# Tuning a nanobody against an N-acetyltransferase domain

The surface this nanobody covers is a patchwork of strands, loops and helical residues on an N-acetyltransferase domain-containing protein from Cytophagales. It offers the binder acidic, basic and hydrophobic side chains. All structures and binding effects described here come from computation rather than experiment.

Target sequence: MNLTSERLIYTQVTLAEKENYMRWYTDDVVMKYITGAGLNKEQAEARFAKSLDTNQTYPNMGFYTVKHQESGEFIGIAKFTYLDEEQTQIEVGYGMMPEHWGQGYATEMLRCLMTHAQSFPQTKELIGIVNPENNASVKVLTKQGFSLYRATFGEQPAEYYKFEL

Starting nanobody: QVQLVESGGGLVQPGGSLRLSCAASRSIDFFYYSGWYRQAPGKERESVASHNRFGITNYADSVKGRFTISRDNAKNTVYLQMNSLKPEDTAVYYCTTERPSEPEDSWGQGTQVTVSS

Predicted structure:
Amino acid sequence: MNLTSERLIYTQVTLAEKENYMRWYTDDVVMKYITGAGLNKEQAEARFAKSLDTNQTYPNMGFYTVKHQESGEFIGIAKFTYLDEEQTQIEVGYGMMPEHWGQGYATEMLRCLMTHAQSFPQTKELIGIVNPENNASVKVLTKQGFSLYRATFGEQPAEYYKFEL
Amino acid sequence: QVQLVESGGGLVQPGGSLRLSCAASRSIDFFYYSGWYRQAPGKERESVASHNRFGITNYADSVKGRFTISRDNAKNTVYLQMNSLKPEDTAVYYCTTERPSEPEDSWGQGTQVTVSS
Repeated sequence: MNLTSERLIYTQVTLAEKENYMRWYTDDVVMKYITGAGLNKEQAEARFAKSLDTNQTYPNMGFYTVKHQESGEFIGIAKFTYLDEEQTQIEVGYGMMPEHWGQGYATEMLRCLMTHAQSFPQTKELIGIVNPENNASVKVLTKQGFSLYRATFGEQPAEYYKFEL
Repeated sequence: QVQLVESGGGLVQPGGSLRLSCAASRSIDFFYYSGWYRQAPGKERESVASHNRFGITNYADSVKGRFTISRDNAKNTVYLQMNSLKPEDTAVYYCTTERPSEPEDSWGQGTQVTVSS
């Protein structure tokens, strides 16, 4: 099932989308605030296999390739995955190729995922997980009403933001 | 909060091997991070090995090539294989995990590893 927003179409990742998925996860600039560098081929393929399994297990959620509706151009990846066995929390994630930054796509993607969450009656909270140094992503979350509730420190520092549904 | 129980510690001679297990009370499919820390008497707790959801592993320099972190999702268990053990590896080893659905990281109670001639 596809999602749509003003300019974007969101298709659950399939084998046909492997090239776009791999391009995103192996890109050093994209992954700077996630893992510090792009994943190597083996890591990205393992991640792709997990994403397909998630999409197969959980209908109407998982990992989405995001494309511009008009041009069909690959924009990025969106994530909408359960964080617990009780299905009370869903992680919302969004990211786009660097050539598509600065056009309001992050906010558009986040709003689309927040709207989609209304179709999930067991879910109580949406969670955004960001590197605190990624100021742009922090601002996208906080402007949409997410609030910081947890931080982790170490090699891959993260801040956890929640939005109560 | 997920409960973590370490096992597999003990007394071993230098050059020996041990395998630590960390059994989790909840599915490890939702772990964004799994790690092993250790604390020797009078020292600060230090990271030994970690594994994240992207398949990236990290090891302290002092254990690279000797220790291997792994996981078995079907058994909800994270492992630390420790080979070529040295006296300086003597410590209490703790399992920790980051599960985003929890308000904070989870820690086990620890298992003692003693490497002595």

Residues are numbered sequentially along each chain, without an antibody numbering scheme. Each trial edits the current lead, the best design up to that point, and is compared with it.

## Trial 1: Y33E

Binder Y33, in CDR1, has no stable contact with the target. With Y33E in place, the binder is predicted to bind better. The glutamate finds no stable partner either, so the contacts do not explain the gain. This variant becomes the current lead.

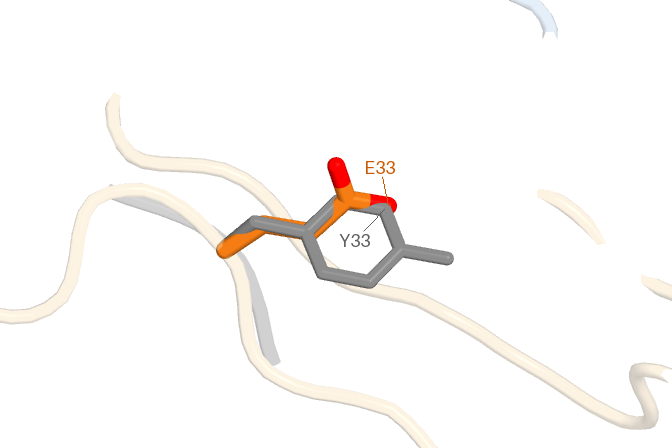
Y33E, with the old side chain gray and the new one orange; target residues, blue in these close-ups, are too distant to appear here. Here and below, any dashes link polar atoms that lie close in one sampled model; the description keeps to bonds found in a majority of the models.

## Trial 2: F30G, R53K and D105L

In CDR1, F30 rests against target residues Y82 through E85. In CDR2, R53 forms a salt bridge with target E91 and a backbone hydrogen bond with target R47, near the like charges of R47 and K79. In CDR3, D105 pairs with target R150.

With these edits, predicted binding falls sharply, and no reliable pose emerges. Losing the broad F30 contact is one possible cause, but the three effects cannot be separated. None is kept.

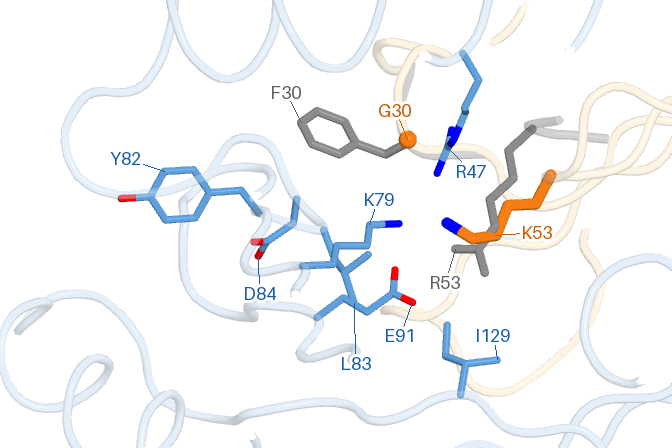
R53K and F30G, overlaid on the lead's pose, with target R47, K79, Y82, L83 and E91.

## Trial 3: I56Y

Binder I56, in CDR2, lies against target T35. The I56Y variant is expected to bind worse. Tyrosine still touches T35, but binder R53 loses its backbone hydrogen bond to target R47, suggesting that the larger ring shifts the loop. Isoleucine stays.

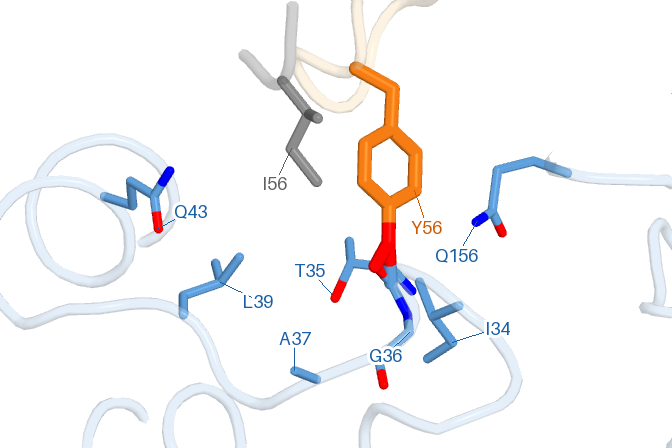
I56Y near target I34, T35 and L39.

## Trial 4: F54L, S101F and E102I

F54, in CDR2, packs against target I34, T35, L39 and R47. In CDR3, S101 grazes target L83, D84 and Q89, while E102 makes a backbone hydrogen bond with target R150.

Together, these edits make for a much worse binder in the model, with no dependable pose. Two hydrophobic side chains may suit this polar stretch of CDR3 poorly, though no single edit can be blamed. The lead is unchanged.

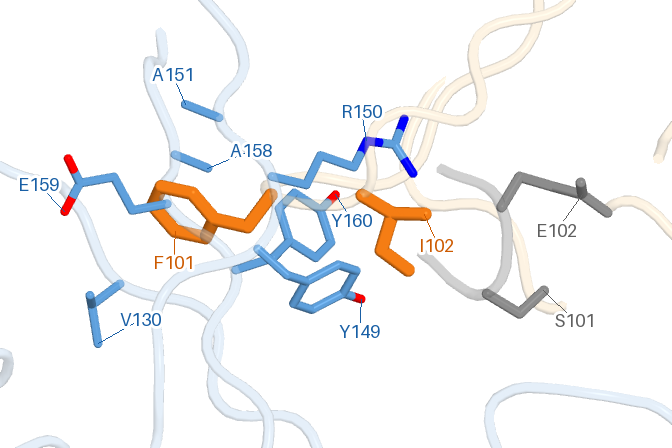
S101F and E102I, overlaid on the lead's pose, with target Y149, R150 and Y160.

## Trial 5: S101L

This edit changes only binder S101, with its light contacts to target L83, D84 and Q89. With S101L in place, the binder is predicted to bind far worse and cannot be placed with confidence. Leucine may keep water from D84 and Q89 while offering no hydrogen bond in return. The edit is dropped.

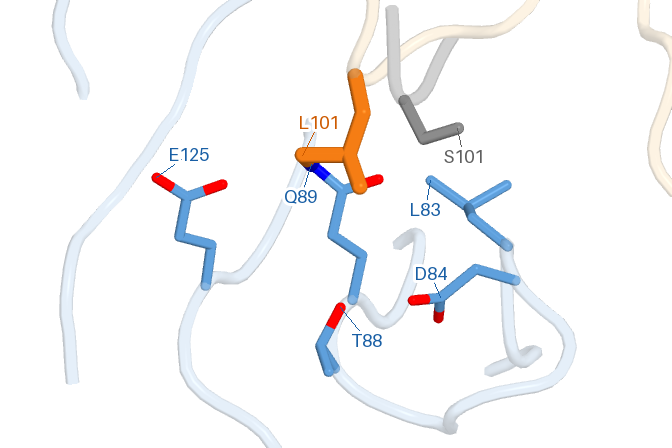
S101L beside target L83, D84 and Q89.

## Trial 6: S27Q, N58S and P100I

S27, in CDR1, touches target E85 and makes a backbone hydrogen bond with it. N58, in CDR2, hydrogen-bonds to target E155. P100, in CDR3, sits against target L83, I129 and Y160, with a backbone hydrogen bond to Y149.

With these edits, computed binding falls. Q27 and I100 preserve the old contacts, and binder E98 gains a salt bridge to target R150, but S58 no longer reaches E155. That lost bond or the loss of proline's rigidity could be responsible. The set is discarded.

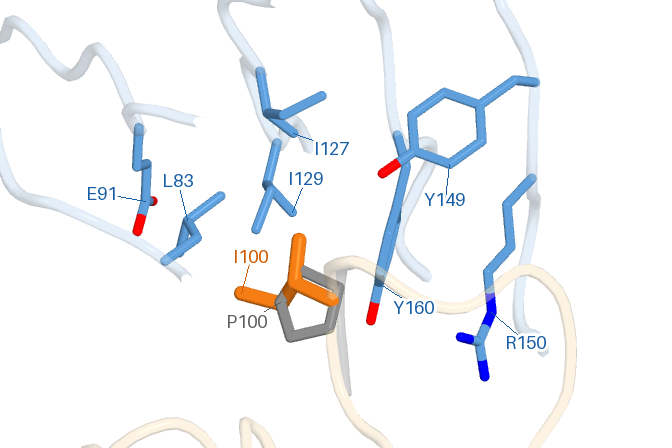
P100I among target L83, I127, I129 and Y160.

## Trial 7: D105P

Binder D105, late in CDR3, forms a salt bridge with target R150. The D105P variant is expected to bind better. Proline gives up the bridge and settles against target F153, while binder Y32 gains contacts with target T152 and Q156, and binder R26 with target E85. Ring-to-ring packing and a stiffer loop may outweigh the lost charge pair. D105P joins Y33E in the current lead.

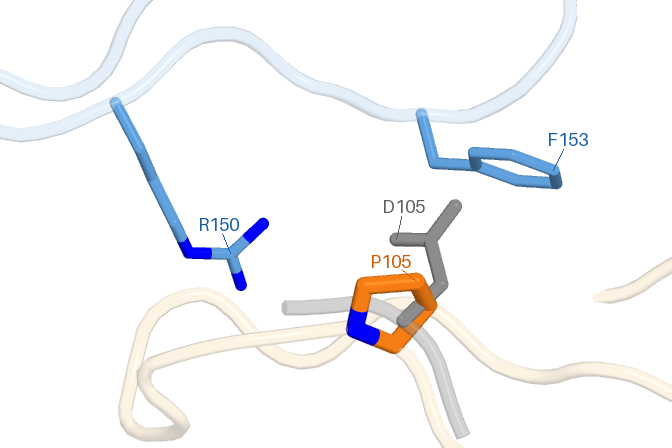
D105P with target R150 and F153.

## Trial 8: S27N

Binder S27 makes a backbone hydrogen bond with target E85. In the model, S27N makes for an essentially unchanged binder. Asparagine keeps the bond and adds packing on E85, amid small gains and losses elsewhere. A bond made through the backbone probably depends little on this side chain. The lead retains serine.

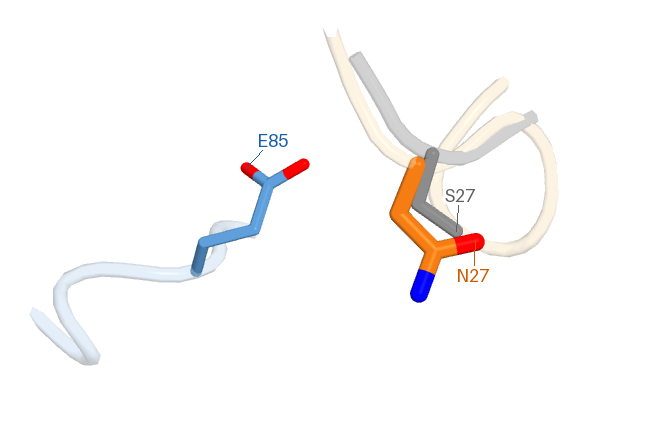
S27N next to target E85.

## Trial 9: P100W

Binder P100 nestles against target L83, I129 and Y160. With P100W in place, the binder is predicted to bind far worse, and its pose becomes uncertain. Tryptophan may be too large for this hydrophobic patch, and it also removes proline's restraint on the backbone. Proline stays.

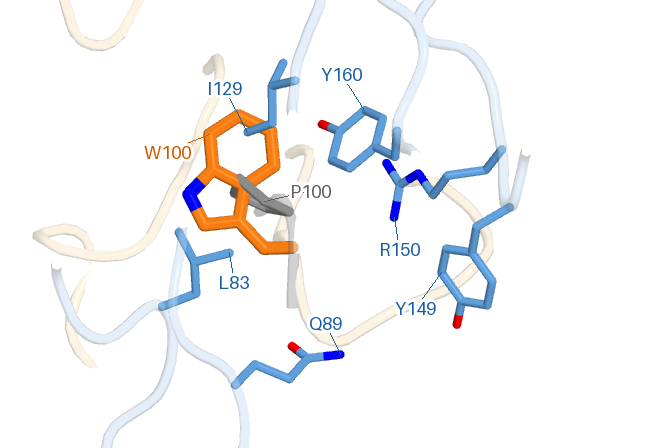
P100W among target L83, I129 and Y160.

## Trial 10: S27D, Y32R and F54L

Binder S27 bonds to target E85, and Y32, also in CDR1, touches target I129, T152 and Q156. Binder F54 covers target I34, T35, L39 and R47.

With these edits, predicted binding falls. D27 holds E85, R32 packs on I129 and Y160, and L54 touches only R47. Binder E33, which by now reaches target G154 and E155, loses those contacts. An acid beside E85 or a charge against I129 could be costly, but neither is tested alone. The lead stands.

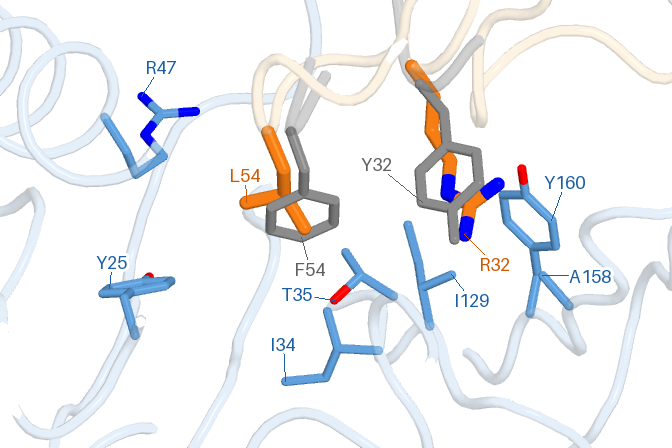
F54L and Y32R with target I34, T35, R47, I129 and Y160.

## Trial 11: F54L

Here the only residue changed is binder F54, which spans target I34, T35, L39 and R47. The F54L variant is expected to bind about equally well. Leucine touches only I34, but new hydrogen bonds link binder E33 and N52 to target Q156, and framework Y37 to target E155. These may offset the lost packing. The ring thus seems dispensable, which points toward S27D or Y32R in the previous trial. F54L is not adopted.

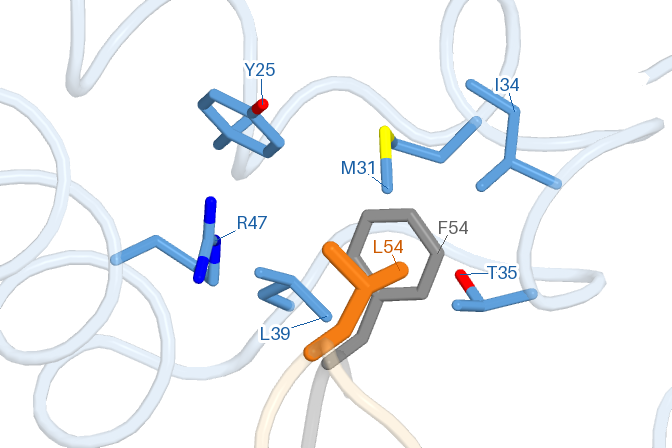
F54L near target I34, T35, L39 and R47.

## Trial 12: F54D, N58K and S101R

Binder F54 lies against target I34, T35, L39 and R47. Binder N58 now only brushes target E155 and Q156, and S101 touches target L83.

Against the target, this combination makes for a better predicted binder. D54 keeps the I34 contact and forms a salt bridge and a backbone hydrogen bond with R47. K58 packs on E155 and Q156 and bonds to the E155 backbone. R101 bridges to target D84 and E86 and makes a backbone hydrogen bond with Q89.

Each new charge sits near an opposite one, a likely reason for the gain, though the credit cannot be divided. The fit of arginine also suggests that leucine's problem at 101 was more than size. All three edits enter the current lead.

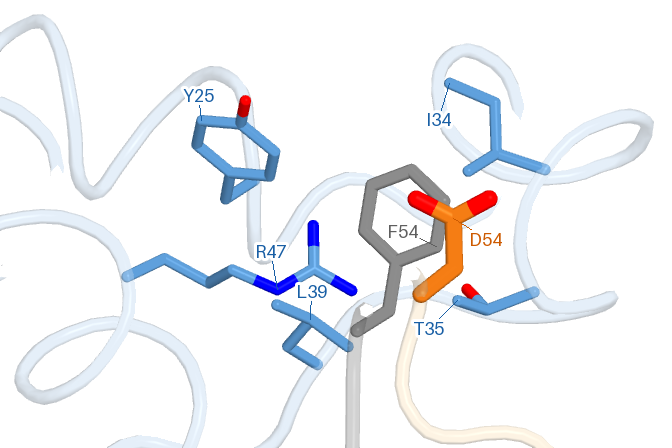
F54D with target I34, T35 and R47.

## Trial 13: R99Y

Binder R99, in CDR3, forms a salt bridge with target E85 and a backbone hydrogen bond with target R150. With R99Y in place, the binder is predicted to bind worse. Tyrosine preserves the backbone bond but loses the bridge, so the positive charge probably matters. Arginine is retained.

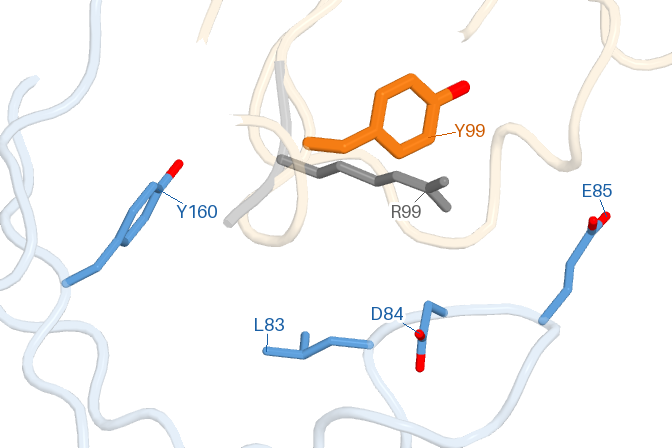
R99Y near target D84, E85 and Y160.

## Trial 14: Y32W

Binder Y32 packs against target I129, T152, Q156 and A158. With Y32W in place, computed binding stays about level. Tryptophan keeps all four contacts and adds a hydrogen bond to the Q156 backbone. The site appears to accept either ring, and the lead keeps tyrosine.

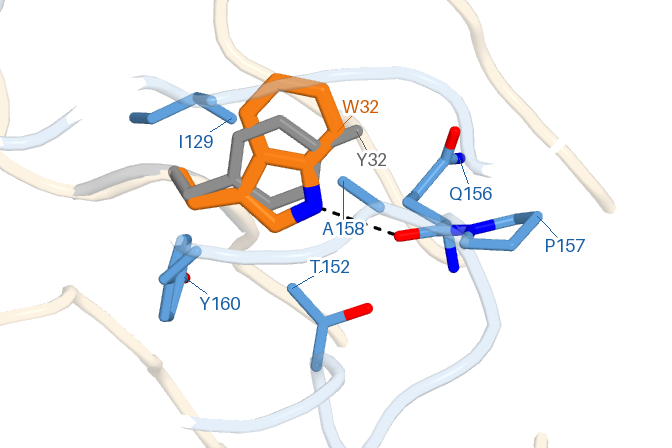
Y32W among target I129, T152, Q156 and A158.

## Trial 15: N52F, D54S and E98A

In CDR2, N52 hydrogen-bonds to target Q156, and D54 pairs with target R47. In CDR3, E98 bridges to target R150, packs on T152 and F153, and hydrogen-bonds to Y160 and the F153 backbone.

This variant is expected to bind far worse. F52 merely packs on E155 and Q156, S54 keeps only the backbone bond to R47, and A98 only the F153 contact. Losing two salt bridges and several hydrogen bonds at once probably explains the drop, though each edit's share is unknown. The edits are dropped.

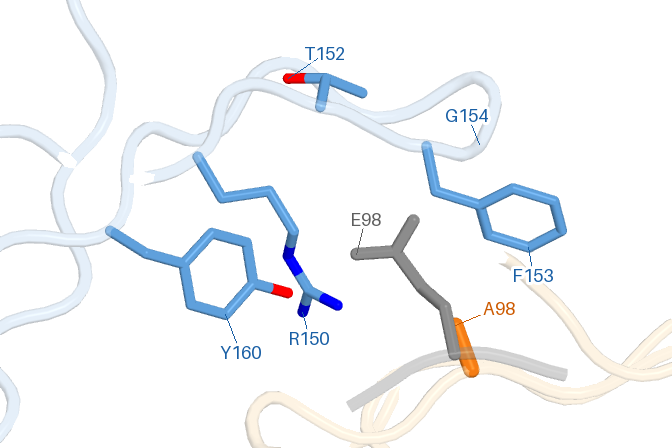
E98A with target R150, T152, F153 and Y160.

## The final design

The best design is the lead from trial 12, carrying Y33E, F54D, N58K, S101R and D105P. It is predicted to bind far better than the starting nanobody, with a confidently modelled interface.

Final nanobody: QVQLVESGGGLVQPGGSLRLSCAASRSIDFFYESGWYRQAPGKERESVASHNRDGITKYADSVKGRFTISRDNAKNTVYLQMNSLKPEDTAVYYCTTERPREPEPSWGQGTQVTVSS

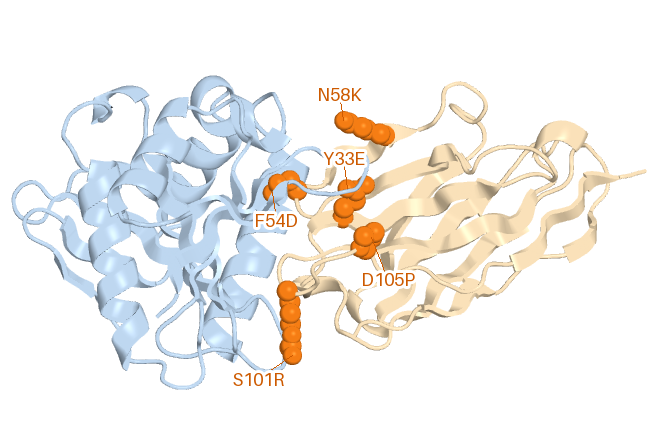
The final complex, with the target pale blue, the binder pale orange and side chains that differ from the start as orange spheres.

## What this target wants from a binder

The predictions favor matching charges patch by patch. The target's acidic D84–E86 loop takes arginines at binder positions 26, 99 and 101, and target E91 pairs with binder R53. Target R47 and R150 take acids at 54 and 98. Binder E33, Y37, N52 and K58 supply hydrogen bonds to target E155 and Q156. Of these residues, only R99 and E33 have support from single edits.

For packing, the models favor phenylalanine at binder position 30 against target Y82 and L83, tyrosine or tryptophan at 32 against I129, and isoleucine at 56 against T35. Prolines suit position 100, against Y160, and position 105, against F153.

They disfavor large rings at 56 and 100, a hydrophobic side chain at 101, and loss of the charge at 99. Stripping the polar groups from 52, 54 and 98 together is also predicted to be costly.